Designing a minibinder against mitochondrial ribosomal protein S6

The target was mitochondrial ribosomal protein S6 from Polytomella: MPLYELLCLVKPLAKPEVATLMKGVGQRVLSKGGFITEVQSYGEQQLAYDIRRPFERYPSAHIFKMEFAAPTDSVAPLINDFKINEKFLRWVILKRPTYKRTIEELMEEVKAQENEEAKATQSA

The starting design was an 87-residue minibinder: MPRYSEEELEVLLDLFKEQLAALRKLLEEARQNGSSAPGFRAHYRFLIRELDRVARRVDDSEAYAELRRMKEEAKDLFDEFEKERSQ

Predicted complex (target, then binder):
């Protein structure tokens, strides 16, 4: 089973509500026969650039990381869960590199994924 | 290296409970269907390793005791699995 690093940016909700979101991600991984190997919360962080929604801007987000092992076919359903839940603002899932990425490196991957998704939308 | 926050520990403990339940379910499936229970040993090894790793980074005595209890249950499930395979 491949190993993954997941970074999530969620609305700056109260800690119990964020814990519920983290548990939900973990439960999805476990339901596919995966394993959780690490959980890390970075708390509420000020963002270099606001995350924008039609009626709201988010100058901060609660950021957490999860490391996990899971079947490759479990990744797409997990991404869909993020897409349909408005509390998830941004995310990136990467296969674990030979070294662990810093939060700064993971945020660069979030921005890179955003650019690719914007290009794909324009091609429609 | 850094110790777990209260938030991180709450999440980890709940997810460990679910991983232990999944291990228990794998054993029950092997009993009912005569299956080889593929992945039982791998699941056990991961769970024990992660329980031990987390326990080294926990200051709270209640959380530590809960991690120890889960480790003991996982070991009991493993012993049952190995005994049934040898019989």
């Amino acid at each position: 089973m491949p190993l993954y690093e997941l970074l999530c940016l969620v609305k700056p909700l109260a800690k119990p509500e964020v814990a519920t979101l983290m548990k939900g991600v973990g439960q999805r991984v476990l339901s596919k026969g995966g394993f959780i190997t690490e959980v890390q919360s970075y708390g509420e962080q000020q963002l270099a650039y606001d995350i924008r929604r039609p009626f709201e801007r988010y100058p901060s987000a609660h950021i957490f990381k999860m490391e996990f092992a899971a079947p490759t076919d479990s990744v797409a359903p997990l991404i869909n869960d993020f897409k349909i839940n408005e509390k998830f603002l941004r995310w990136v899932i990467l296969k674990r590199p030979t070294y662990k990425r810093t939060i700064e490196e993971l945020m660069e991957e979030v921005k890179a994924q955003e650019n690719e998704e914007a290009k794909a939308t324009q091609s429609a | 290296m850094p110790r777990y926050s209260e938030e991180e520990l709450e999440v980890l403990l709940d997810l460990f409970k679910e991983q232990l339940a999944a291990l228990r379910k794998l054993l029950e499936e092997a009993r009912q269907n005569g299956s080889s229970a593929p992945g039982f040993r791998a699941h056990y090894r991961f769970l024990i390793r992660e329980l031990d790793r987390v326990a080294r980074r926990v200051d709270d005595s209640e959380a530590y005791a809960e991690l120890r209890r889960m480790k003991e249950e996982a070991k009991d499930l493993f012993d049952e699995f190995e005994k049934e395979r040898s019989q």

The site combined a target helix, bearing A19, M22, K23, G26, Q27 and L30, with a neighbouring strand running from F35 to S41. The binder's first helix lay against both, while its N-terminal loop and second helix reached the strand. All structures and changes in binding described here were predicted by computation, and none was measured.

The first round made the substitution R53->E in the binder's second helix, where arginine formed a salt bridge with target E38 and a hydrogen bond to the T37 backbone. The modelled interaction got weaker. The binder could no longer be placed reliably, plausibly because one carboxylate now faced another.

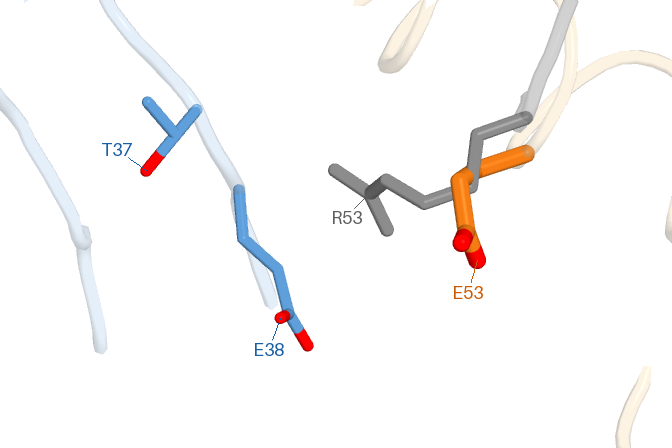
R53->E is shown near target T37 and E38, with the old side chain gray, the new one orange and target residues blue. Here and below, any dashes link polar atoms that lie close in one sampled model; the text follows the consensus of the predictions, so the two can differ.

The next round combined V11->W and Q19->V in the first helix. Valine sat among target A19, M22, K23 and V39, while glutamine touched target L30 and hydrogen-bonded to the I36 backbone. The pair was predicted to be strongly deleterious, and no dependable binding arrangement emerged. Tryptophan may have overfilled valine's space, although the two effects could not be separated.

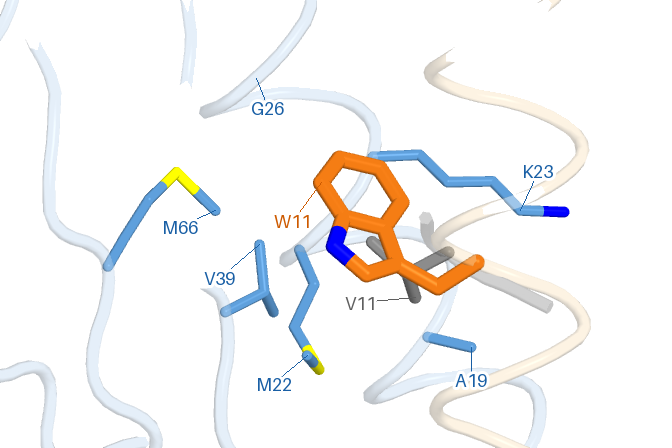
V11->W is shown among target A19, M22, K23 and V39.

L15->R replaced a first-helix leucine that rested against target G26 and I36. The modelled interaction became much weaker, leaving the binder's position uncertain. This nonpolar patch probably offered nothing to compensate for burying a charge.

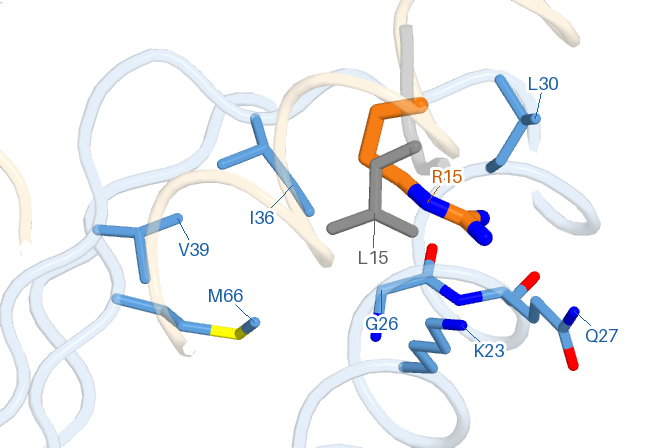
L15->R is shown with target G26, L30 and I36.

E8->I changed a first-helix glutamate that touched target Q40 and S41 and hydrogen-bonded to the S41 backbone. It was predicted to be neutral and was not kept. Isoleucine met target M22 and S41, and binder E7 and Q19 gained contacts, but binder Y4 lost its hydrogen bond to target E38 and binder E10 left target K23. Gains and losses may have cancelled.

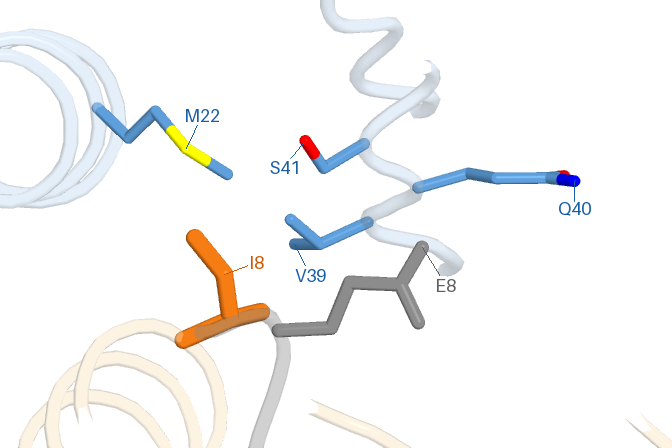
E8->I is shown with target M22, Q40 and S41.

L12->Y altered a first-helix leucine in contact with target V39. The substitution was predicted to be deleterious. With no trustworthy model of the complex, contacts could not explain why, and the starting design remained the current lead.

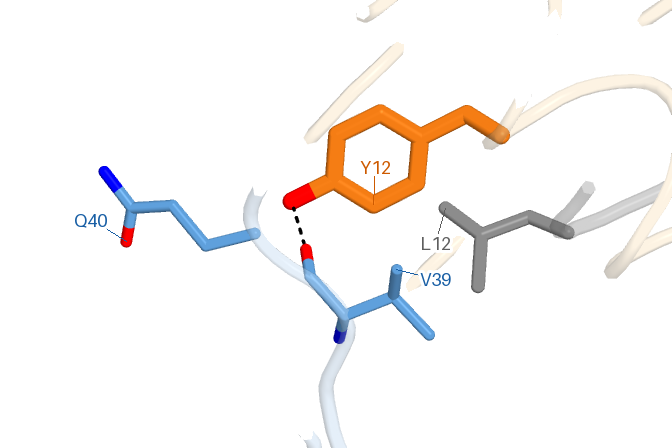
L12->Y is shown beside target V39 and Q40.

P2->R replaced a proline in the N-terminal loop that had no lasting contact with the target. The modelled interaction got much stronger, and this design became the current lead. Arginine formed a salt bridge with target E38, hydrogen-bonded to the V39 backbone and lay against Q40. Elsewhere, binder L15 reached target L30 and binder Q19 lost its backbone hydrogen bond. The likely advantage was a long side chain whose guanidinium group could engage both an acid and the strand's backbone.

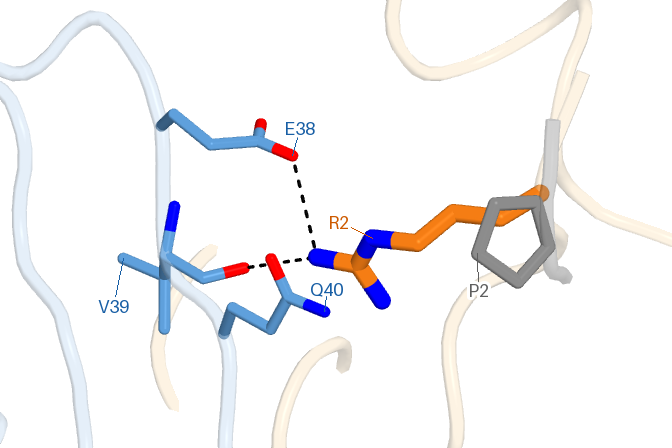
P2->R is shown with target E38, V39 and Q40.

R49->S changed a second-helix arginine that made no persistent target contact. The predicted effect was neutral, and the current lead stayed. Serine made no such contact either, which suggested that the position lay outside the interface.

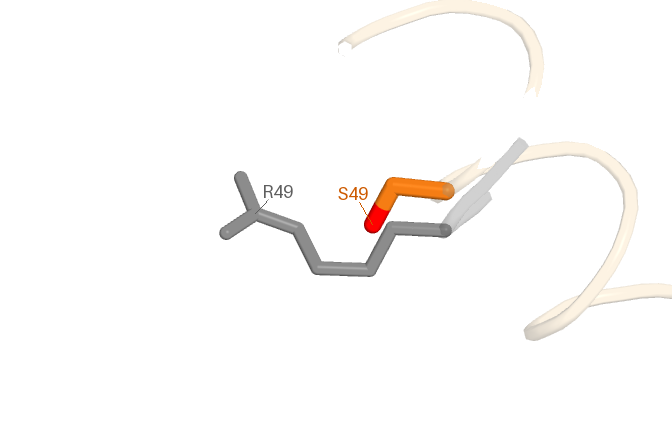
R49->S is shown with no target residue near enough to draw.

Y4->N replaced the loop tyrosine that lay against target E38 and hydrogen-bonded to it. This was predicted to be highly deleterious, and the complex could not be modelled with confidence. Asparagine can form hydrogen bonds, but it probably lacked the reach and surface of the ring.

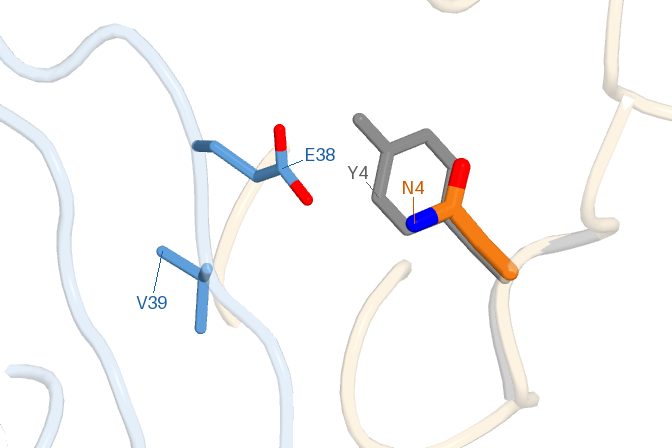
Y4->N is shown beside target E38 and V39.

V11->Y changed, this time alone, the binder valine surrounded by target A19, M22, K23 and V39. The modelled interaction weakened sharply, with no reliable placement of the binder. Together with the earlier tryptophan, this suggested that the hollow between the target's helix and strand was too small for an aromatic ring.

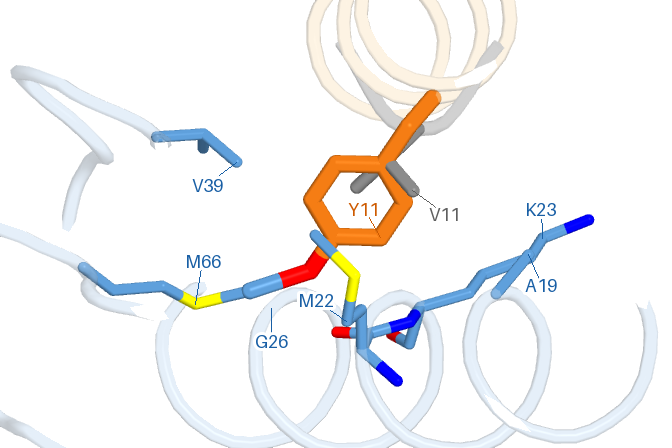
V11->Y is shown among target A19, M22, K23 and V39.

R2->K exchanged the loop arginine that engaged target E38, V39 and Q40 for another positive residue. The exchange was predicted to be deleterious. Lysine kept only the Q40 contact, so charge alone was apparently insufficient, and arginine's broader spread of hydrogen-bond donors probably mattered.

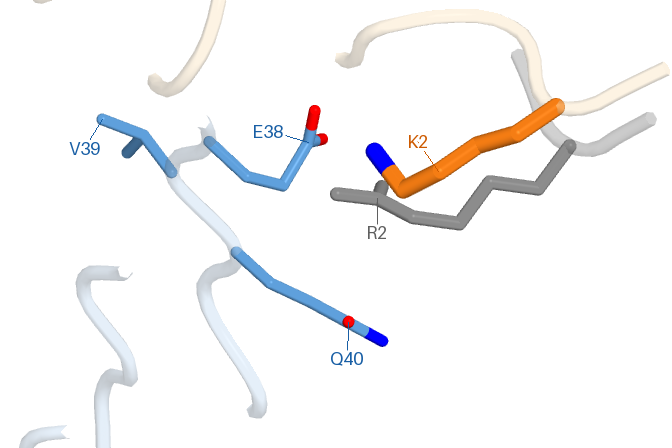
R2->K is shown with target E38, V39 and Q40.

E8->S shortened the binder glutamate, which by then touched target V39, Q40 and S41 and still hydrogen-bonded to the S41 backbone. The modelled interaction was essentially unchanged, and glutamate was retained. Serine preserved the V39 contact and the hydrogen bond. Binder R2 lost its contacts, while binder E7, Q19 and E50 gained others along the strand, perhaps making up the difference.

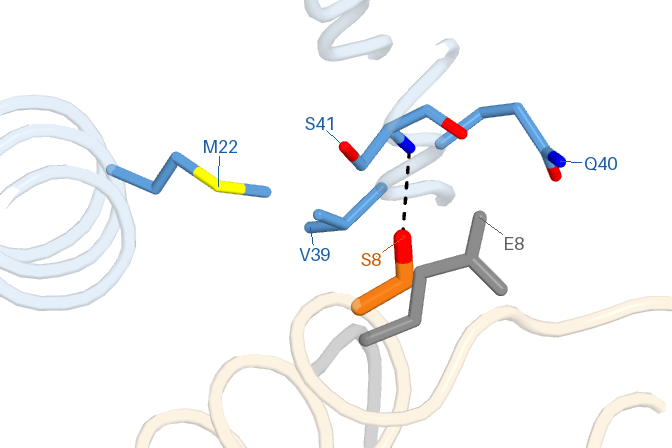
E8->S is shown with target V39, Q40 and S41.

E7->R reversed the charge of a first-helix glutamate that hydrogen-bonded to target S41 and H62. The prediction was strongly deleterious. Arginine lost both bonds and lay against target K15 and P16 instead. The position probably needed a hydrogen-bond acceptor, and a positive charge beside that lysine may have added repulsion.

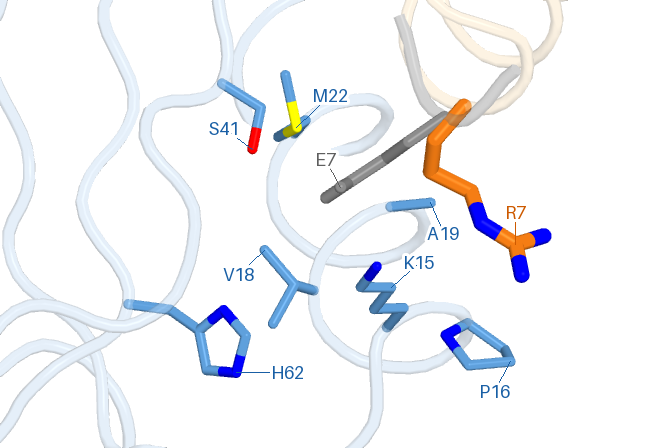
E7->R is shown with target K15, P16, S41 and H62.

Another round paired E18->W in the first helix with R57->Y in the second. The glutamate touched and hydrogen-bonded to target Q27, and the arginine formed a salt bridge with target E38. Together the substitutions weakened the modelled interaction. Tryptophan touched Q27 without the hydrogen bond, and tyrosine found no lasting partner. Binder D14 traded its salt bridge with target K23 for a hydrogen bond to Q27, and binder R2 left target Q40. The lost salt bridges were a plausible cause, but neither substitution was tested alone.

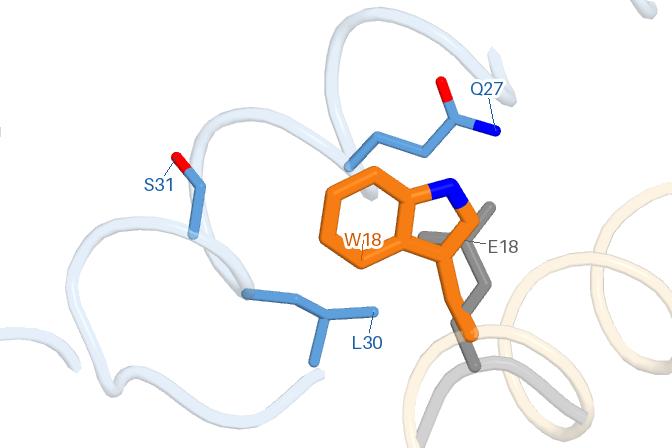
E18->W is shown with target Q27, L30 and S31.

E18->M replaced only the binder glutamate bonded to target Q27. The modelled interaction got far weaker. Methionine touched target Q27 and L30, while binder L15 lost its own contact with L30. That loss and the missing hydrogen bond may have contributed, though they did not readily explain so large an effect.

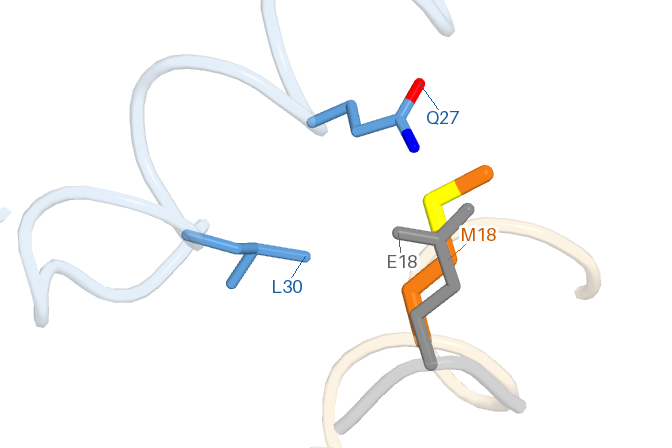
E18->M is shown beside target Q27 and L30.

Y4->K put lysine in place of the loop tyrosine that touched and hydrogen-bonded to target E38. It was predicted to be deleterious. Lysine made a salt bridge with E38 and a hydrogen bond to the target V39 backbone, but binder R2 lost its bond to that backbone. The two positive residues may have competed, and lysine, like asparagine, lacked the ring's flat surface.

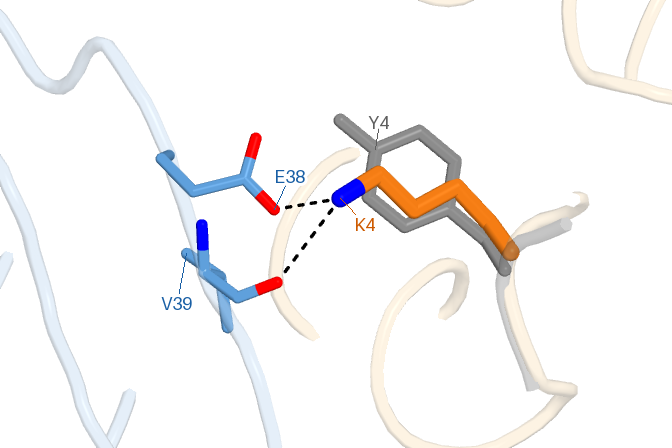
Y4->K is shown beside target E38 and V39.

E18->F and F46->I were made together. The glutamate was bonded to target Q27, and the second-helix phenylalanine rested on target F35 and T37. The pair was predicted to be beneficial, and both joined R2 in the current lead. Binder F18 lay across target Q27 and L30, I46 kept only the F35 contact, and binder D14 again exchanged its K23 salt bridge for a hydrogen bond to Q27. A phenyl ring may have suited this helical surface, but methionine had reached the same residues and fared badly, and the gain could not be assigned to either substitution.

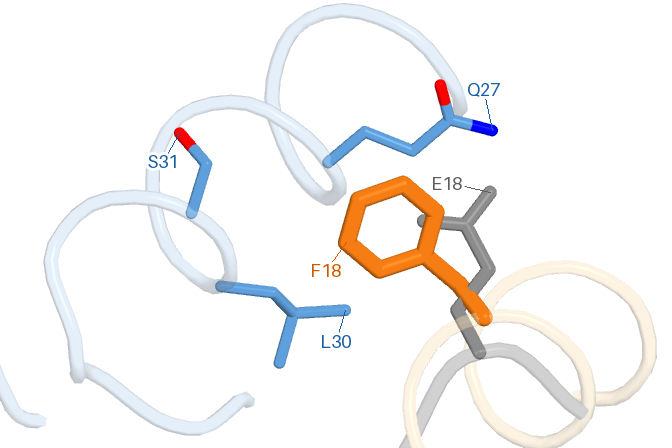
E18->F is shown with target Q27, L30 and S31.

L12->W enlarged the first-helix leucine that touched only target V39. The modelled interaction got stronger, and the substitution was carried into the current lead. Tryptophan stretched along target I36, T37, E38 and V39, and binder R53 gained contact with T37. Tyrosine had been deleterious here, albeit in the starting design, so the benefit probably came from the indole's particular fit along the strand rather than from aromatic character alone.

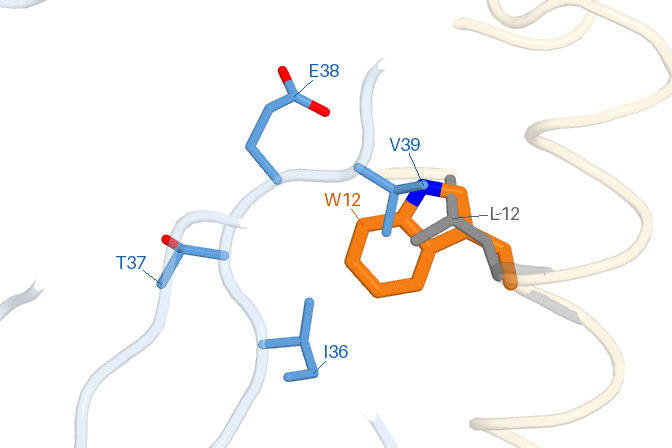
L12->W is shown with target I36, T37, E38 and V39.

The best design overall carried P2->R, L12->W, E18->F and F46->I, and its modelled interaction was much stronger than that of the start: MRRYSEEELEVWLDLFKFQLAALRKLLEEARQNGSSAPGFRAHYRILIRELDRVARRVDDSEAYAELRRMKEEAKDLFDEFEKERSQ

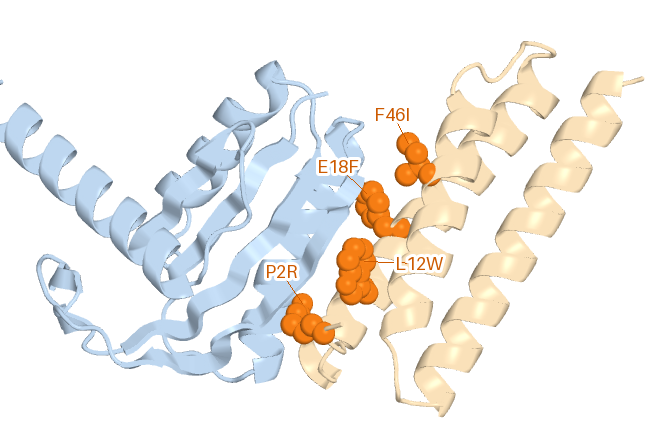
The final complex is shown with the target pale blue, the binder pale orange and the side chains that differ from the start as orange spheres.

The predictions favored a nonpolar centre on the binder's first helix: compact valine at position 11 between the target's helix and strand, leucine at 15 against target G26 and I36, and tryptophan at 12 along the strand. Phenylalanine at 18 and isoleucine at 46 were favored as a pair. Around this centre, the preferred design met target E38 and the nearby backbone with arginine at 2 and 53, tyrosine at 4 and, less certainly, arginine at 57. It also kept glutamate at 7 as an acceptor for target S41. Binder positions 8 and 49 tolerated the substitutions tried.

The predictions argued against aromatic bulk at binder position 11, a buried charge at 15, charge reversal at 7 or 53, tyrosine at 12 and methionine at 18. They also disfavored lysine at 2 and lysine or asparagine at 4, where side-chain shape appeared to matter along with charge and hydrogen bonding.